Client: The target is the calponin-homology (CH) domain-containing protein from Phytophthora.

Target sequence: MTFEQSDEMPRGMNDMYNWFNQFHFSRAVKNTARDFSDAVLLAEILAQLVPAWVQLHNYPSAHRFQQKLSNWETLNRKVLTRLKCGISRRHQEDLANSVPGAIELLLIQVKKTV

Starting minibinder: MEKFRKFLKTLSKEEAKELLESIGEAIDELIAYIQEHYGEKGEMSSEELYRIVMKLFTLFRMYDETEEFLNQ

A model of the two together, with the target as the first chain:
Amino acid sequence: MTFEQSDEMPRGMNDMYNWFNQFHFSRAVKNTARDFSDAVLLAEILAQLVPAWVQLHNYPSAHRFQQKLSNWETLNRKVLTRLKCGISRRHQEDLANSVPGAIELLLIQVKKTV
Amino acid sequence: MEKFRKFLKTLSKEEAKELLESIGEAIDELIAYIQEHYGEKGEMSSEELYRIVMKLFTLFRMYDETEEFLNQ
Repeated sequence: MTFEQSDEMPRGMNDMYNWFNQFHFSRAVKNTARDFSDAVLLAEILAQLVPAWVQLHNYPSAHRFQQKLSNWETLNRKVLTRLKCGISRRHQEDLANSVPGAIELLLIQVKKTV
Repeated sequence: MEKFRKFLKTLSKEEAKELLESIGEAIDELIAYIQEHYGEKGEMSSEELYRIVMKLFTLFRMYDETEEFLNQ
């Protein structure tokens, strides 16, 4: 095998965002970790992929950590687990805290499943 | 990715199928590693999470390119 992987590729986040550009969002995405932190944008993506499982009124826009975390718990229980994309409590907390990498990991898992 | 695309063109369809499976296994192994070490009882730093996520993006892109090559 003469194959060797180069790390000089454009950042993989751009490829994921190109895939997600096809979805309609209620607000602009300017900072991925922050803008997904209340789960609403992912719920909007999932409503377009599996509309029968997603009731968007369950995910109010949120600024407070506890409401963000509640949104993630609800989305995980009602939708993500059914897609085999269930996320741990730590992952939910990292998402609500805008931890870099947390939303990208979840988006990879969702894209792989659909 | 230009080097990877050139490499793909040297492969037979059978070889490319084997590569696709190997890339898929590497993706699954990294995801399993995250699940074991990032979860509630694991000790993975945010920096390590991000580095592994970037490797996953690379592997996912390689998987898509190999799959596209096979469907030509």

All structures and binding outcomes here are computed predictions, with no measurements behind them.

How does the binder mutation S46->D fare?

Consultant: It ranks lower than the start. S46, on helix 3, grazes the target's V99 and P100, and the variant has no reliable pose. A charge may be unwelcome beside that nonpolar loop.

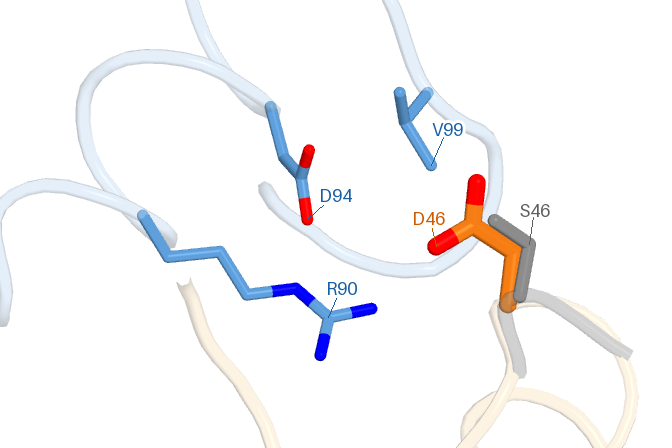
S46->D on the earlier pose, with the old side chain gray, the new one orange and target R90, D94 and V99 blue. Here and below, any dashes link polar atoms that lie close in one sampled model; some don't hold up in repeat predictions, and the text doesn't count them.

Client: What about Y38->E, on helix 2?

Consultant: That ranks worse. Y38 lies against the target's R90, H91, D94 and L105, with a hydrogen bond to D94 and a backbone one to R90. With glutamate, the binder cannot be placed confidently, plausibly because the ring's packing is gone and an acid would face D94.

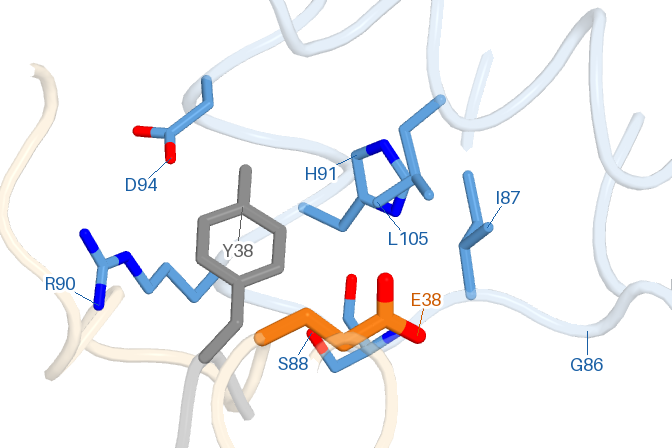
Y38->E on the earlier pose, among target R90, H91, D94 and L105.

Client: And M54->E/F57->H, on helix 3?

Consultant: The pair ranks lower. Both original residues touch the target's M13, and F57 also meets its G12, M16, E104 and I108. The variant's pose is uncertain. Polar groups probably suit this largely greasy patch poorly, though neither mutation can be blamed alone.

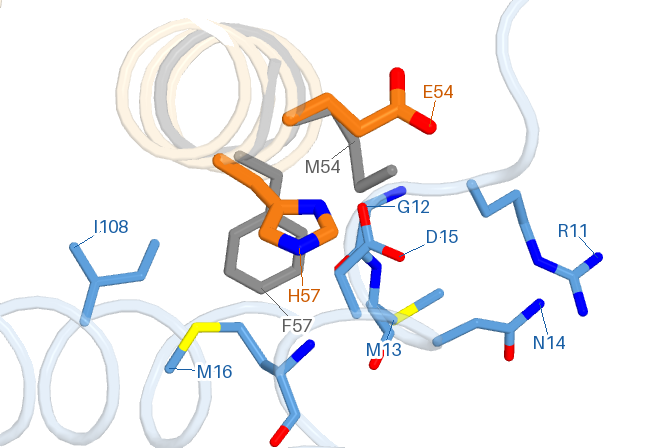
M54->E/F57->H on the earlier pose, near target G12, M13, M16 and I108.

Client: What does I27->V/L49->A do?

Consultant: It ranks worse. I27, on helix 2, rests against the target's K112, while L49, on helix 3, brushes its P100, G101, A102 and L105. No dependable pose emerges, perhaps because shortening both side chains loosens the packing.

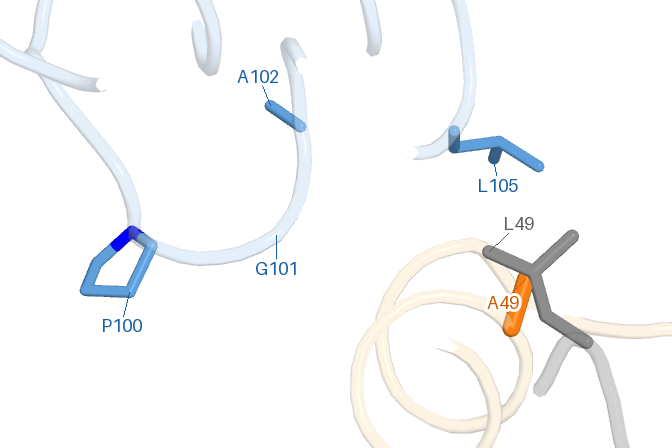
L49->A beside target P100, G101, A102 and L105.

Client: How about Q35->D/Y38->F?

Consultant: This variant ranks lower, so the start remains the best design so far. Q35, on helix 2, only skims the target's Q109. Phenylalanine keeps the ring of Y38 but lacks the hydroxyl to bond with target D94. That loss could explain the variant's uncertain placement, but so could the new acid.

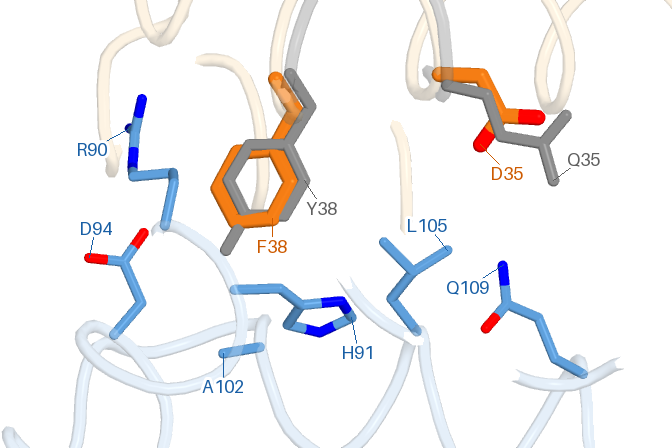
Q35->D/Y38->F with target R90, H91, D94, L105 and Q109.

Client: And R61->S, on helix 3?

Consultant: It ranks better and is carried forward. Arginine forms a salt bridge with the target's D15, whereas serine hydrogen-bonds to the backbone of its G12. The short side chain may let the helix settle closer. Elsewhere, binder F57 gains contact with target P10, while binder D28 and V53 lose their links to target K112 and L105, respectively.

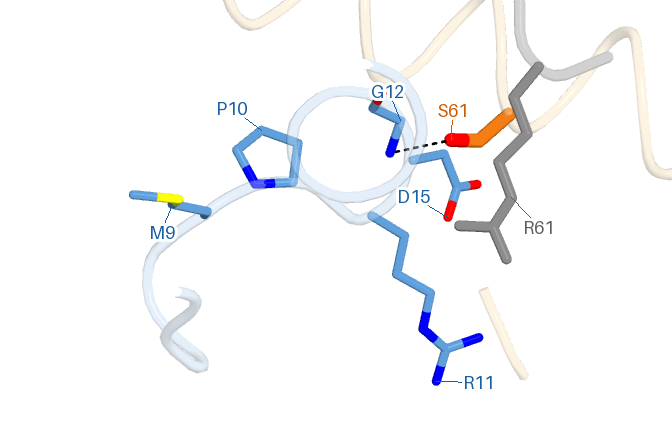
R61->S near target P10, R11, G12 and D15.

Client: What happens with G39->D, on helix 2?

Consultant: It ranks far worse than the best design so far. G39 lightly touches the target's S88 and R90, and aspartate leaves no credible pose. There may be little room for a side chain, or the backbone may need glycine's flexibility.

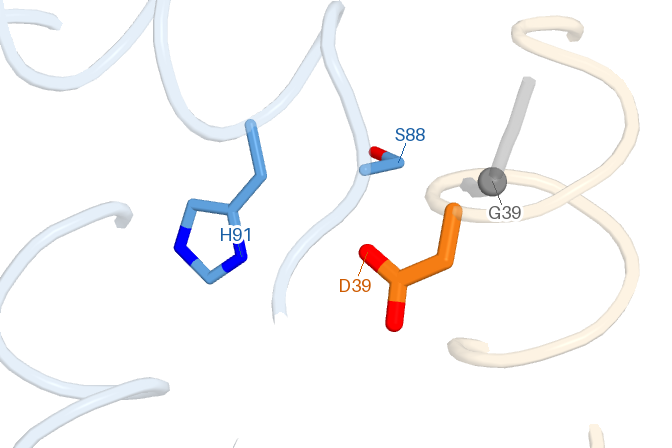
G39->D on the earlier pose, near target S88 and H91.

Client: And D64->A, on helix 3?

Consultant: That ranks far lower. D64 pairs with the target's K111 in the starting design but has no stable target contact in the best design so far. The contacts don't explain why alanine leaves the binder without a reliable pose.

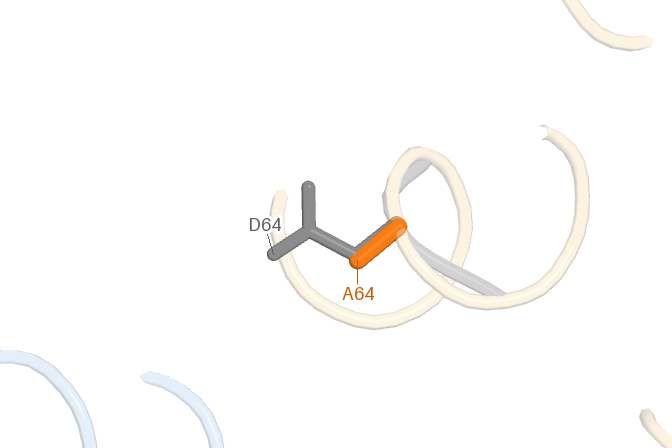
D64->A on the earlier pose, with no target residue close enough to draw.

Client: Where does I31->L/F60->M land?

Consultant: It ranks higher, and both mutations are kept. Before and after, position 31 on helix 2 grazes the target's K112, and position 60 on helix 3 sits against its I108. Different hydrophobic shapes may fit more comfortably, but neither mutation can take the credit alone.

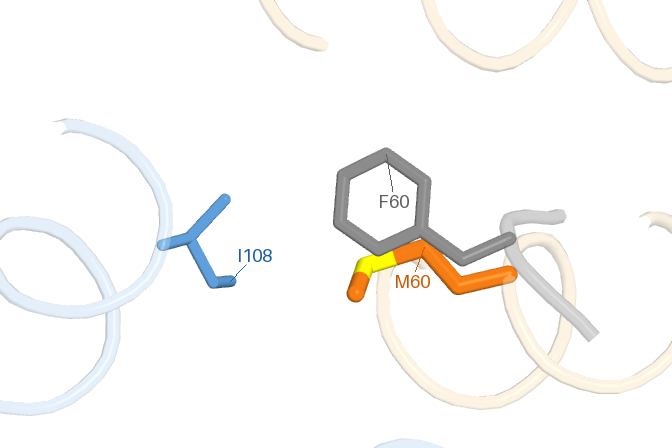
F60->M beside target I108.

Client: What about L49->I?

Consultant: The variant ranks worse. Contact at this position moves from the target's A102 to its G101, and binder V53 regains target L105. Isoleucine branches nearer the backbone, so leucine's particular shape may matter here.

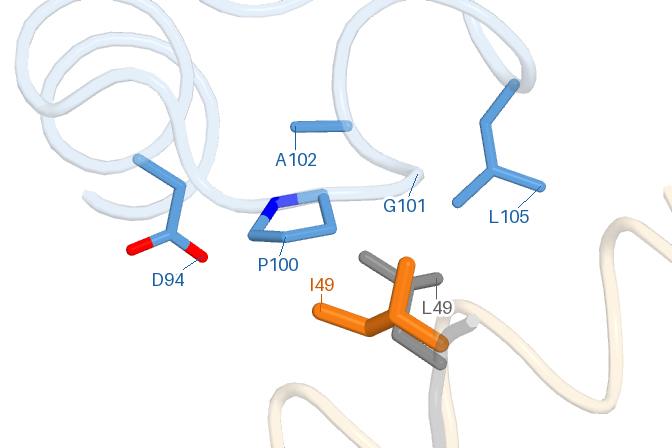
L49->I among target P100, G101, A102 and L105.

Client: And L31->F?

Consultant: It ranks about the same, so leucine stays. The ring reaches the target's L105, I108 and Q109 as well as K112, but all only lightly, which may be why the extra bulk adds nothing.

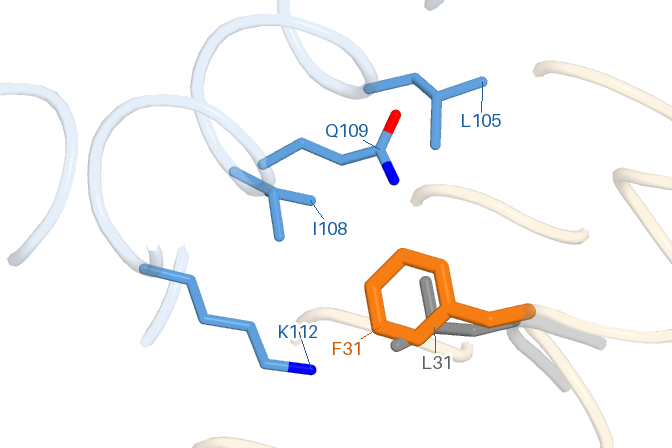
L31->F with target L105, I108, Q109 and K112.

Client: How does Y38->S do?

Consultant: It ranks far worse. Serine is probably too short to replace tyrosine's packing against the target's R90, H91 and L105 or its hydrogen bond to D94, and no trustworthy pose results.

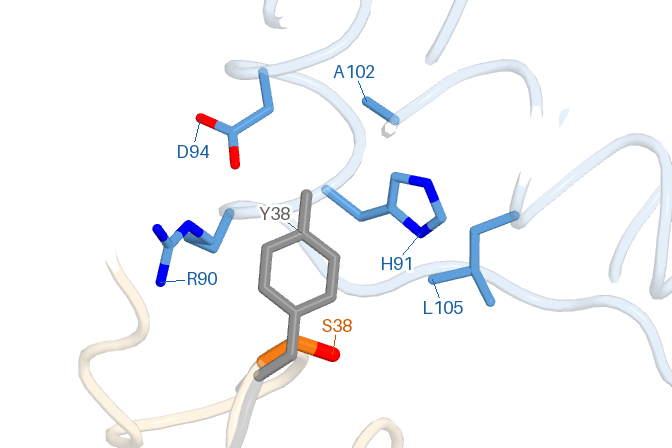
Y38->S on the earlier pose, among target R90, H91, D94 and L105.

Client: What of I52->N, on helix 3?

Consultant: This ranks better and becomes the best design so far. Neither side chain holds a steady target contact, so the effect is presumably indirect. Binder M60 gains contact with target G12, binder M54 loses target M13, and binder R5 no longer sits near the like-charged target R11. Easing that repulsion may help, though L31->F also removes it without benefit.

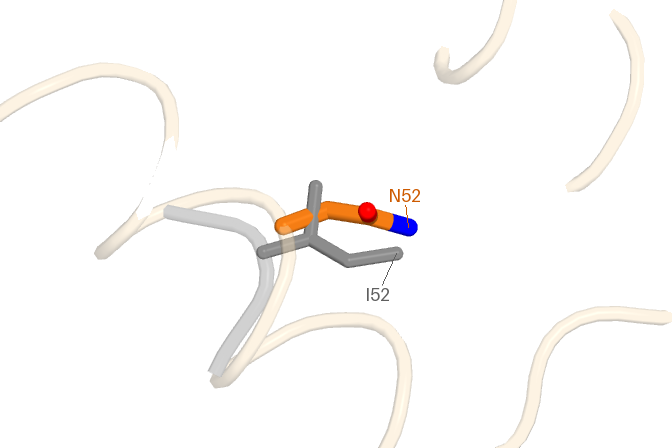
I52->N, with no target residue close enough to draw.

Client: And E68->R, further along that helix?

Consultant: It ranks lower. A salt bridge with the target's R11 gives way to two neighboring positive charges, the likely cause. Binder R5 is also near R11 again, while binder E65 and M60 lose their packing against target R11 and G12, respectively.

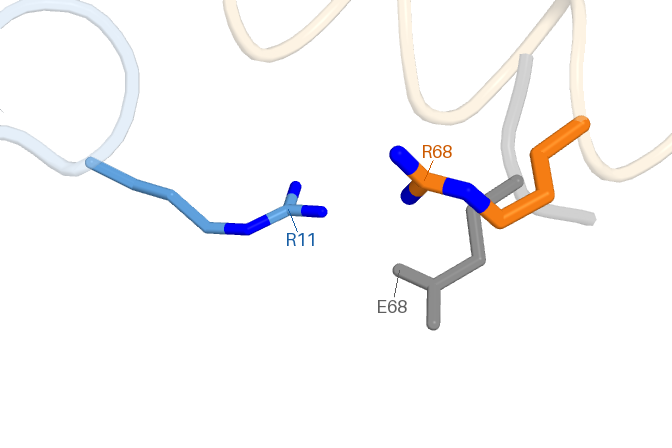
E68->R beside target R11.

Client: What does D28->N do, on helix 2?

Consultant: The ranking is essentially unchanged, and aspartate stays. In the best design so far, D28 again forms a salt bridge with the target's K112. Asparagine hydrogen-bonds to the same lysine, suggesting that a neutral polar partner is enough.

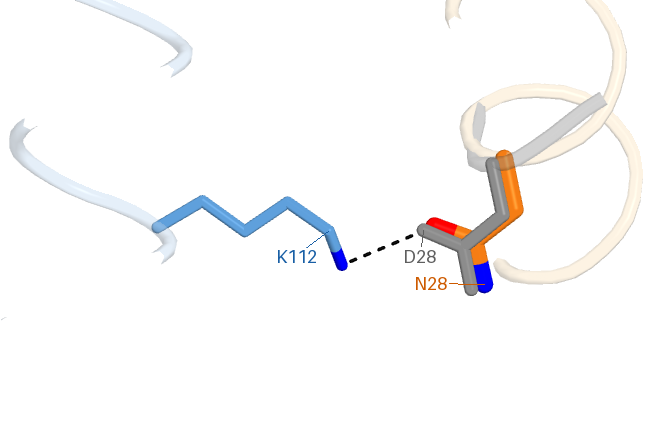
D28->N beside target K112.

Client: And M44->D, in the loop between helices 2 and 3?

Consultant: That ranks far lower. M44 makes a backbone hydrogen bond to the target's R90, whereas aspartate holds no steady contact. The pose shifts, binder G42 loses its own backbone bond to R90, and binder M60 leaves target G12. Methionine may help hold the loop in shape.

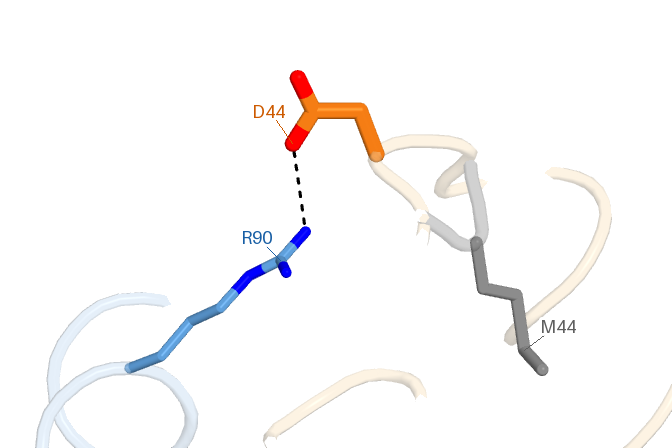
M44->D near target R90, with the old binder laid onto the new pose.

Client: Which design is best overall?

Consultant: The one carrying I31->L/I52->N/F60->M/R61->S. It ranks far better than the start, and its predicted interface is confident.

Final sequence: MEKFRKFLKTLSKEEAKELLESIGEAIDELLAYIQEHYGEKGEMSSEELYRNVMKLFTLMSMYDETEEFLNQ

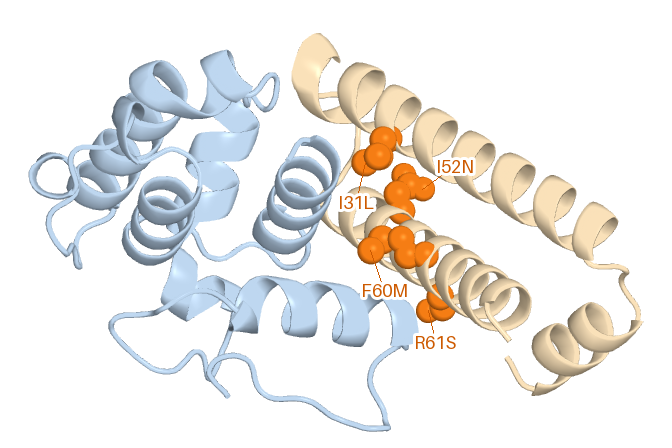
The final complex, with the target pale blue, the binder pale orange and side chains that differ from the start as orange spheres.

Client: So what does this target want from a binder?

Consultant: The predictions favor two aromatic anchors: Y38 against the target's R90, H91 and L105, with a hydrogen bond to D94, and F57 on the target patch around M13, M16 and I108. Hydrophobic binder residues L31, L49 and M60 accompany them. Near the target's R11 and G12, the preference is for a small hydrogen-bonding side chain at binder position 61 and an acid at 68. Position 28 can meet target K112 with either an acid or an amide.

The predictions also favor keeping the binder's G39 and M44, near target R90, along with N52 and D64, whose effects the contacts leave unclear. They argue against acids at binder positions 38, 39, 44 and 46, a small residue at 38, and a positive charge facing the target's R11.